User: What surface of ribonuclease H does this nanobody cover?

Target: MSSACVQRGTTRGACRRAHRAVCELRPDPGAVTATVIAYTDGACSGNPGAGAWAYRLEWPDGTVDEAVGGDVQTTNNREELKAVREALRAVRARVGVDSSWRIVVRTDSMGVINWLTGAWKRKKNLDLYPEIDALVDPRVRFEYVRGHSGEPGNERVDLLAVEETQRMVGARTASGGEP

Starting nanobody: QVQLQESGGGLVMTGGSLRLSCAVSGRTSSVAGVAWFRQAPGKEREFVSGMVFKVNFVYSADSVKDRFTISRDKTKNTVYLQMNSLKPEDTAVYYCAALEKFDMEYFEKESAYDYWGQGTQVTVSS

The predicted pose of the binder on its target:
């Protein structure tokens, strides 16, 4: 079933096994390909402030999974890292450790790239890295996309993160006192 | 201490494909990443596509990202640039370059790269 058509998440992704079946490659120990694209983004109002993470997973069968999570007090960098963690958790939940998969994480965060490659010393958000590092196995590849560059998947997760951030700002104001 | 040798260039028709190779030798353990640059006649050398080996990071210029794919064969210490759907404007000398210290802010900059190959000519004809 993990290689079959699955409808999941907050999106209307199509189940398209027929498209995949026409071009589908058989598993080969030296030439394995089934690729999921994970777009990730984080947003924060006030930094620190209310914020949110978001991901969008595009599966080879045409299924799209989207998720968001809000935080009442956070930073933009923290939500960027949480988005990566949550995306990789969701992919791992579906594909396990199946070596026939490739996982591409696309982010517009220079900080995500630099902290994960070691270009920048990790000084904050230290609680997040052990799990992220464990989830980043040989199947995972990172790609950088410029924010607001017209890349549809990145624009979609930006919208999701911003909308959830705005919802968190509203919830924080309503519960924390007078508007 | 690190040597780079490009190969695979040549003449190809518009719409065709080529695969460039960059063989990395010497102190290869000091190399964090490899990128391809190109220089067309009368133009400045420009970033094309690069990779950093940790976390398999890949980044490509917008003009080529849907047509060119960078990859690595670690067992041969070789980085490849697969160029598909070639256009006349892709005509250039292609150089591979290696860096020892990665920072995304400078990844597209020539000055970030410590070692350079001699270049290989790619000519795309109409």
């Amino acid at each position: 079933m993990s290689s079959a058509c699955v409808q999941r998440g907050t999106t209307r992704g199509a189940c398209r096994r027929a498209h995949r079946a026409v071009c589908e490659l058989r598993p080969d120990p030296g030439a394995v390909t089934a690729t999921v694209i994970a777009y990730t983004d984080g947003a924060c109002s006030g930094n620190p402030g209310a914020g949110a993470w978001a991901y969008r997973l595009e599966w080879p069968d045409g299924t799209v999974d989207e998720a968001v999570g809000g935080d009442v007090q956070t930073t933009n960098n923290r939500e960027e890292l949480k988005a990566v963690r949550e995306a990789l958790r969701a992919v791992r939940a579906r594909v396990g450790v199946d070596s026939s998969w490739r996982i591409v994480v696309r982010t517009d965060s220079m900080g995500v790239i630099n902290w994960l490659t070691g270009a920048w010393k990790r000084k904050k958000n230290l609680d997040l890295y052990p799990e992220i590092d464990a989830l980043v196995d040989p199947r995972v590849r990172f790609e950088y996309v410029r924010g607001h560059s017209g890349e549809p998947g990145n624009e979609r997760v930006d919208l999701l993160a911003v909308e959830e951030t705005q919802r968190m700002v509203g919830a924080r104001t309503a519960s924390g006192g007078e508007p | 201490q690190v040597q780079l040798q490009e190969s695979g260039g040549g003449l190809v028709m518009t719409g065709g494909s080529l695969r460039l190779s960059c063989a990395v030798s010497g102190r290869t353990s000091s190399v964090a990443g490899v990128a391809w640059f190109r220089q067309a006649p009368g133009k400045e050398r420009e970033f094309v596509s690069g990779m950093v080996f940790k976390v398999n990071f890949v980044y490509s210029a917008d003009s080529v990202k849907d047509r060119f794919t960078i990859s690595r064969d670690k067992t041969k210490n070789t980085v490849y640039l697969q160029m598909n759907s070639l256009k006349p404007e892709d005509t250039a000398v292609y150089y591979c370059a290696a860096l020892e210290k990665f920072d995304m802010e400078y990844f597209e900059k020539e000055s970030a790269y410590d070692y350079w190959g001699q270049g290989t000519q790619v000519t795309v004809s109409s």

Reply: It covers a helical patch around target M110, I113, N114 and T117, nearby W120, and a strand from V140 to Y144, with R146 just beyond. The binder's CDR2 pairs with the strand through backbone hydrogen bonds, while CDR3 lies against the helix. Numbering is sequential along each chain. All structures and binding effects here are computed, not measured.

User: Call the best design so far the parent. After V52->D, K54->D and Y59->F, does the nanobody bind more or less avidly?

Reply: Far less avidly, the prediction suggests. In the parent, V52 and K54 rest on target T117, while Y59 contacts target Y144 and hydrogen-bonds to R146. The variant has no reliable placement. Two carboxylates beside the helix or the lost hydroxyl could be responsible.

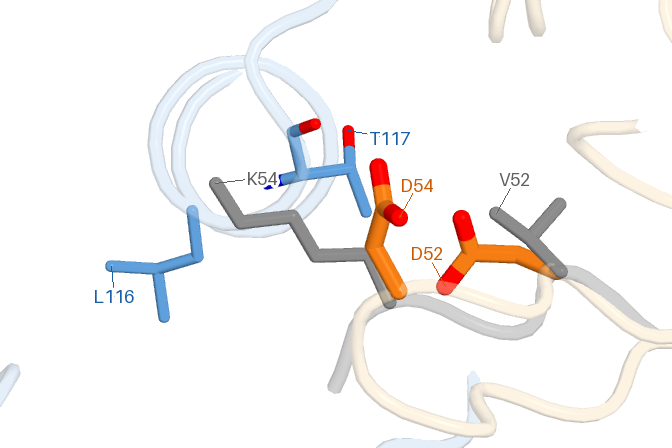
K54->D and V52->D on the parent's pose near target L116 and T117, with old side chains gray, new ones orange and target residues blue. In every panel, a dashed line is a polar contact in that particular model; the text counts only contacts that most of the models share.

User: True or false: V55->I would favor binding.

Reply: True, as modelled, and this becomes the parent. Isoleucine keeps valine's contacts with target L116, V136 and F142 and also reaches T117. Its extra carbon probably fills this largely hydrophobic patch more completely.

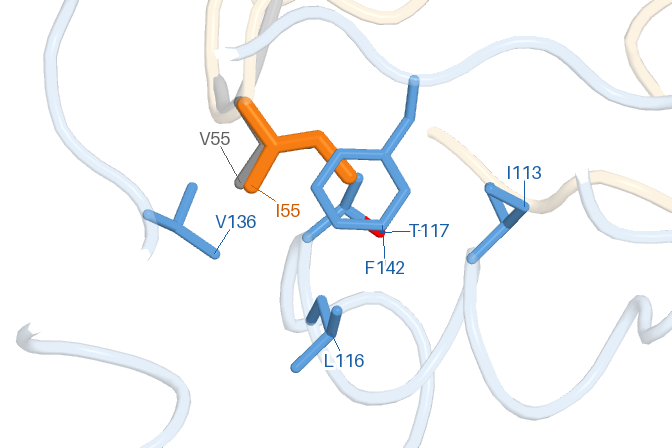
V55->I among target L116, T117, V136 and F142.

User: What consequence do V52->T, N56->Y and E105->W have?

Reply: Predicted binding becomes much weaker. The parent's N56 hydrogen-bonds to the backbone of target V140, V52 meets target T117, and E105 grazes target M110. Tyrosine may be unable to replace asparagine's bond, but the variant's pose is too uncertain to tell.

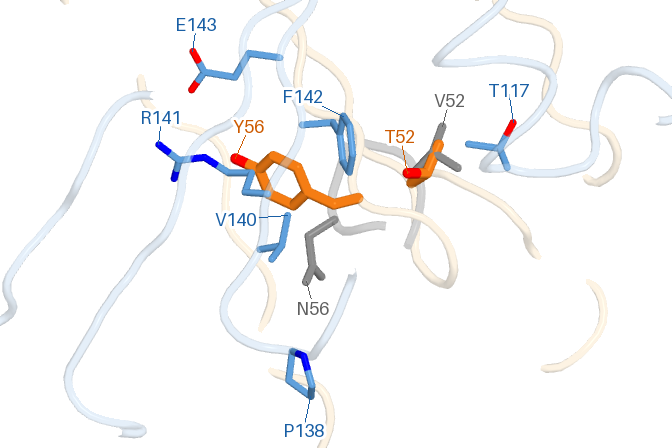
N56->Y and V52->T on the parent's pose near target T117, V140 and R141.

User: Do F57->L, Y59->H and E105->R make a better or a worse binder?

Reply: A better one by prediction, and all three carry forward. L57 keeps target I113 and F142 but gives up E143 and Y144. H59 stays against target Y144 without tyrosine's bond to R146. R105 now lies on target W120, where a cation may suit the aromatic ring. Binder D62 also regains its original salt bridge to target R146. No single mutation can take the credit.

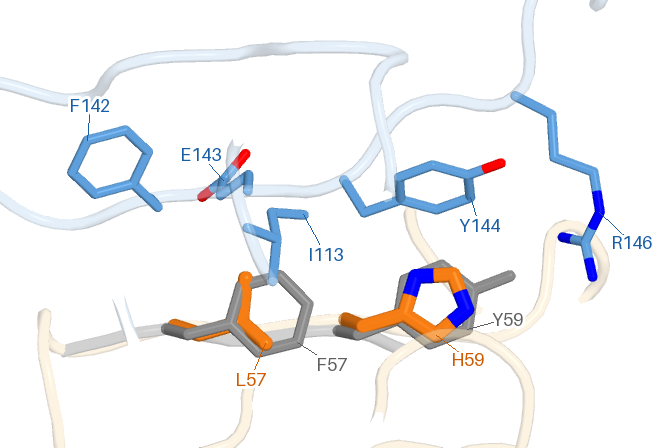
F57->L and Y59->H beside target I113, F142, Y144 and R146.

User: Is the K109->R version better than the parent?

Reply: No, they are predicted to be on par, so K109 stays. Neither side chain makes lasting contact with the target, and the charge is unchanged.

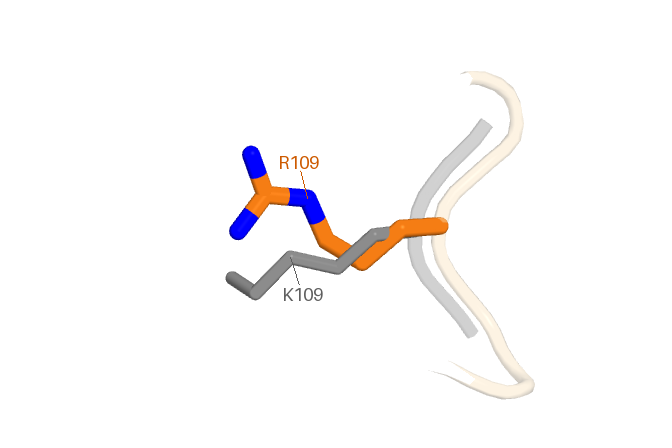
K109->R, with no target residue close enough to draw.

User: After F102->S, D103->E and M104->L, is binding more or less avid?

Reply: Much less avid, in the computed result. In the parent, F102 covers target I113 and T117, D103 hydrogen-bonds to target N114 and W120, and M104 nestles among target M110, I113 and Y144. No dependable pose emerges for the variant, perhaps because removing the ring and reshaping its neighbors spoils the fit to the helix.

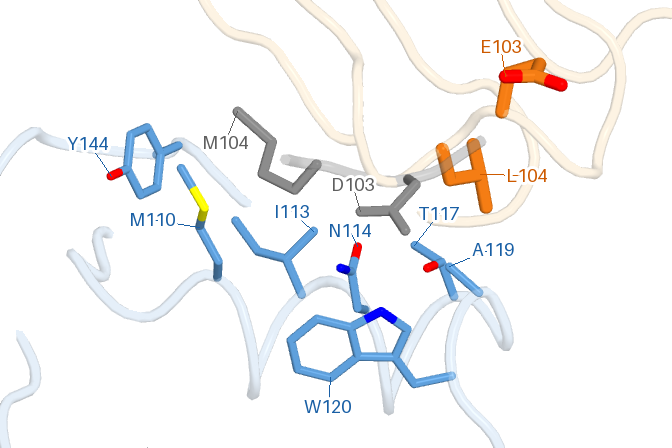
M104->L and D103->E on the parent's pose near target M110, N114 and W120.

User: True or false: F102->D alone would favor binding.

Reply: False; it is expected to disfavor binding strongly, and the variant cannot be placed with confidence. This step isolates position 102. A small, charged side chain is probably a poor substitute for a ring against target I113 and T117.

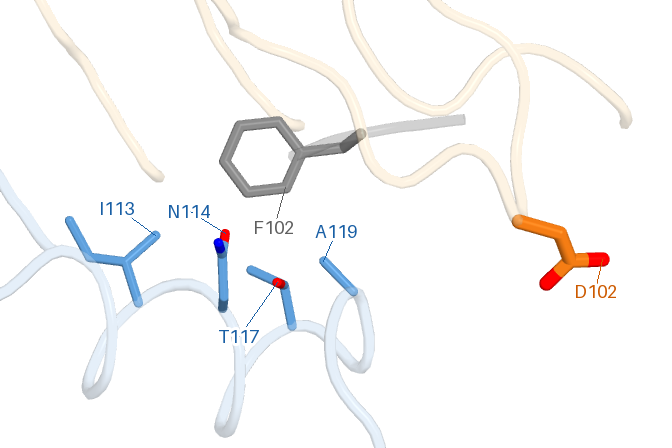
F102->D on the parent's pose near target I113 and T117.

User: What do L57->I and R105->K do to binding?

Reply: It becomes much weaker in the prediction. I57 retains target I113 and F142 and adds T117, while K105 lies on target M110 instead of W120. Losing the tryptophan contact or branching nearer the backbone at 57 may matter, though the contacts do not clearly explain so large a drop.

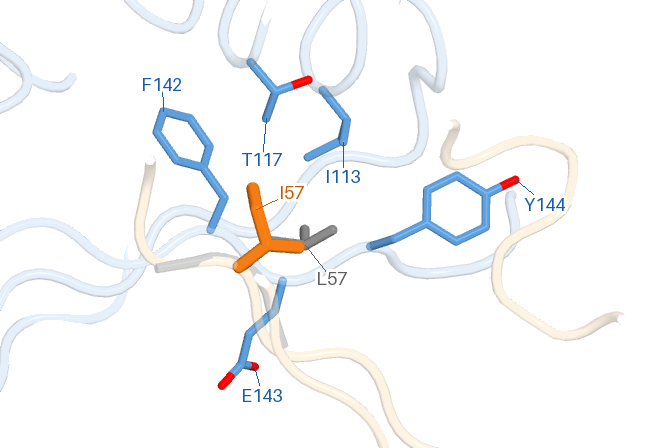
L57->I beside target I113, T117 and F142.

User: Is the binder better or worse with D103->S and R105->Y?

Reply: Far worse, as computed, with no trustworthy pose. Both parent residues engage target W120, and D103 also bonds to target N114. Serine may be too short to keep those hydrogen bonds, though tyrosine could share the blame.

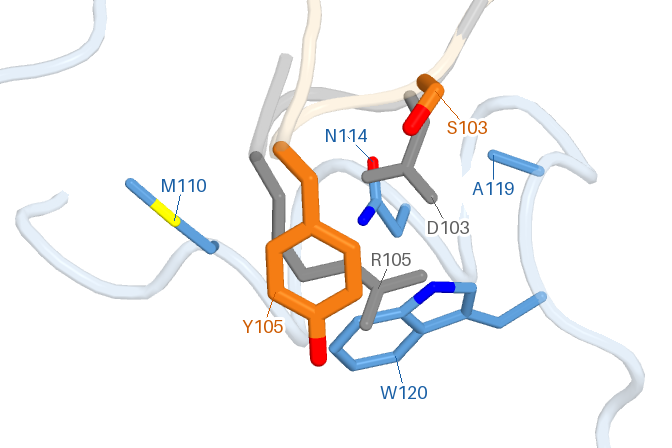
R105->Y and D103->S on the parent's pose near target N114 and W120.

User: Does the version with N56->S, F102->L and R105->M beat the parent?

Reply: No, it is modelled as a much poorer binder, and its contacts are unresolved. This step alters the side chains that bond to target V140, cover I113 and T117, and lean on W120, so it may loosen both loops at once.

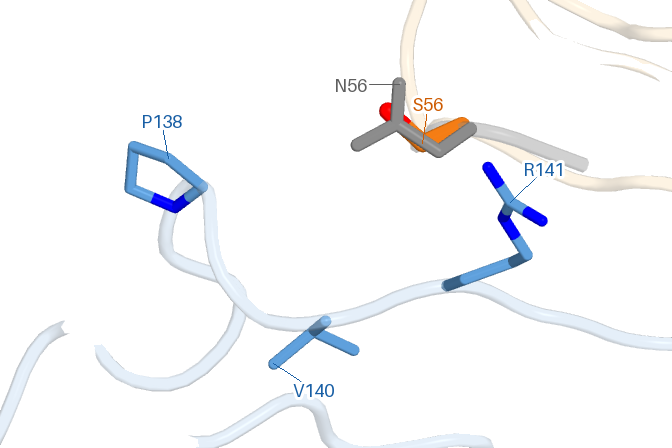
N56->S near target P138, V140 and R141.

User: With I55->M, N56->K and L57->I, does it bind more or less avidly?

Reply: Far less avidly, by prediction. The parent's I55 and L57 both press on target F142, while N56 between them bonds to the target strand. The variant finds no convincing placement; the new shapes may disturb that pairing, and lysine may be unwelcome beside target R141.

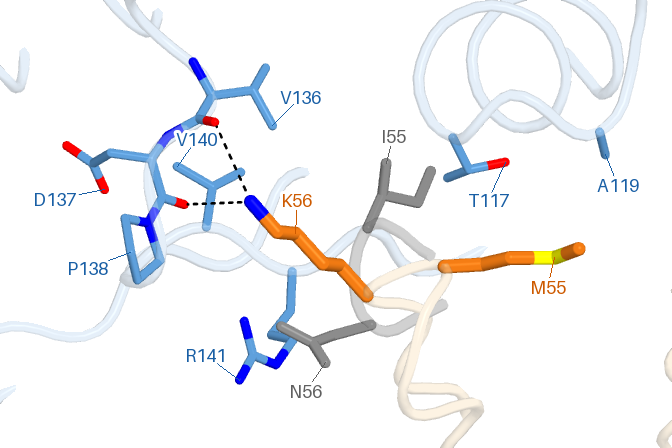
I55->M and N56->K near target V136, V140 and R141.

User: True or false: I55->V, L57->F and H59->Y would favor binding.

Reply: False; predicted binding falls sharply. This restores the starting sequence except for R105. V55 loses target T117, F57 regains target E143 and Y144, and Y59 again bonds to target R146. So R105 alone does not account for the gains so far, and extra contacts need not mean a better fit.

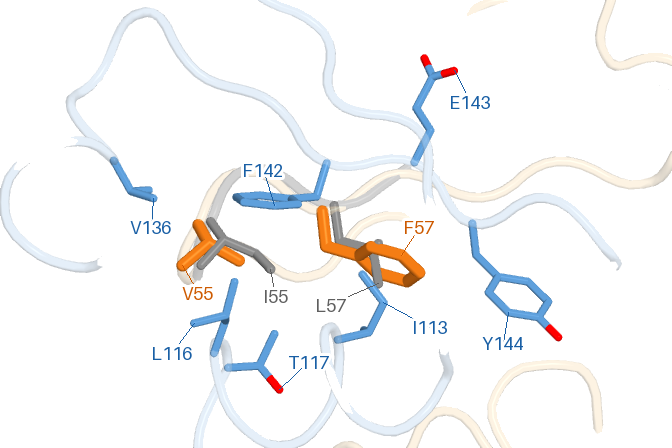
I55->V and L57->F near target T117, F142 and Y144.

User: What follows from L99->I and A112->S?

Reply: Binding is predicted to become stronger, and this is the new parent. Neither CDR3 position holds a stable target contact before or after, so contacts do not explain the gain. An effect on loop shape is possible.

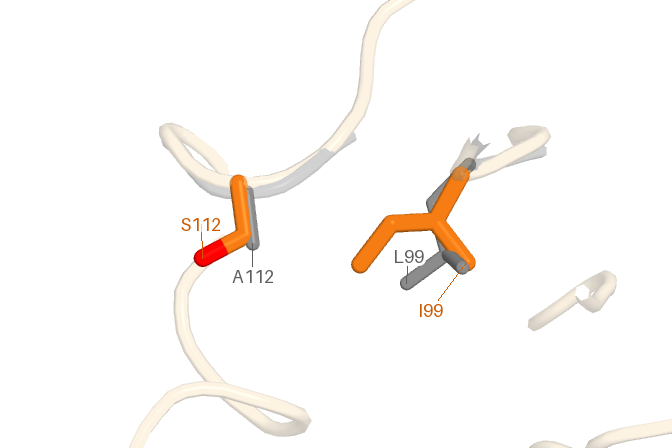
L99->I and A112->S, with no target residue close enough to draw.

User: Do H59->M and E108->Y give a better or a worse binder?

Reply: A far worse one, as modelled. Methionine only brushes target Y144, where histidine sits firmly, and Y108 loses glutamate's slight contact with target R146. The ring at 59, the negative charge at 108, or both may be useful.

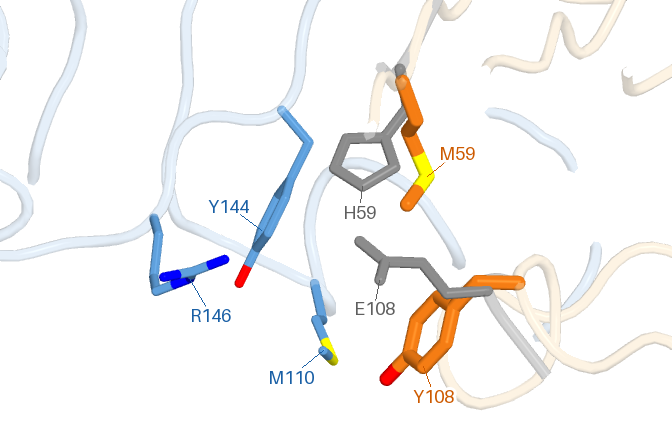
H59->M and E108->Y near target Y144 and R146.

User: Is the version with I55->Y, V58->N and F102->T better than the parent?

Reply: No, it is predicted to be much poorer, with no settled pose. In the parent, V58 lies against target R141 and pairs with the F142 backbone. Asparagine may support that strand less well, tyrosine may crowd the site of I55 near target L116 and V136, and threonine probably covers target I113 less well than F102 does.

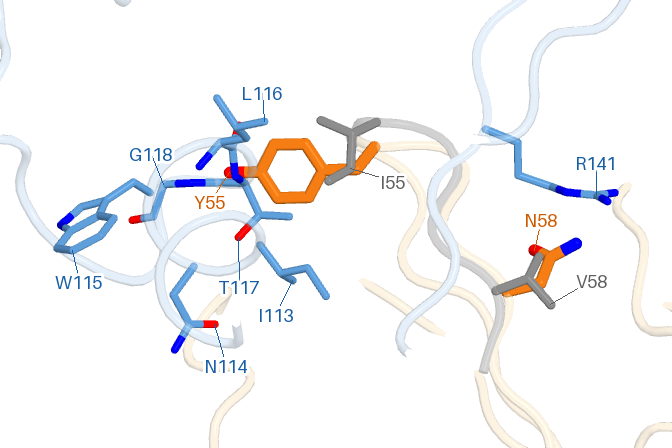
I55->Y and V58->N on the parent's pose near target L116, T117 and R141.

User: Which design comes out best overall?

Reply: The one carrying V55->I, F57->L, Y59->H, L99->I, E105->R and A112->S. It is predicted to bind far better than the start, with a confidently modelled interface.

Its sequence is: QVQLQESGGGLVMTGGSLRLSCAVSGRTSSVAGVAWFRQAPGKEREFVSGMVFKINLVHSADSVKDRFTISRDKTKNTVYLQMNSLKPEDTAVYYCAAIEKFDMRYFEKESSYDYWGQGTQVTVSS

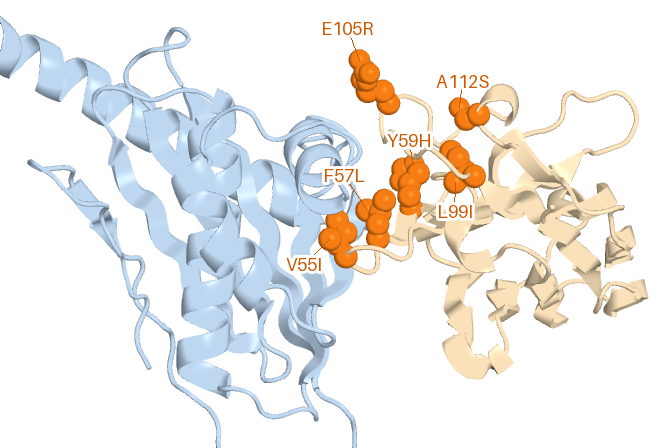
The final complex, with the target pale blue, the binder pale orange and side chains that differ from the start as orange spheres.

User: What does this target want from a binder?

Reply: Along the target strand, the predictions favor backbone pairing with F142 through binder residues 55, 56 and 58. They favor aliphatic I55 and L57 on the hydrophobic patch, N56 bonding to target V140, V58 against target R141, and H59 against target Y144.

At the helix, they favor the binder's aromatic F102 over target I113 and T117, D103 accepting hydrogen bonds from target N114 and W120, hydrophobic M104 among target M110, I113 and Y144, and a long, cationic R105 against target M110 and W120. Away from direct contact, they favor binder I99 and S112 as a pair.

They argue against aspartate at 102 and, less directly, against acids at 52 and 54 or replacing N56 or D103. Even conservative swaps, such as L57->I with R105->K, can be costly. Among the contacting positions, only 55 and 102 are changed alone, so the other preferences are inferred from contacts and combined mutations.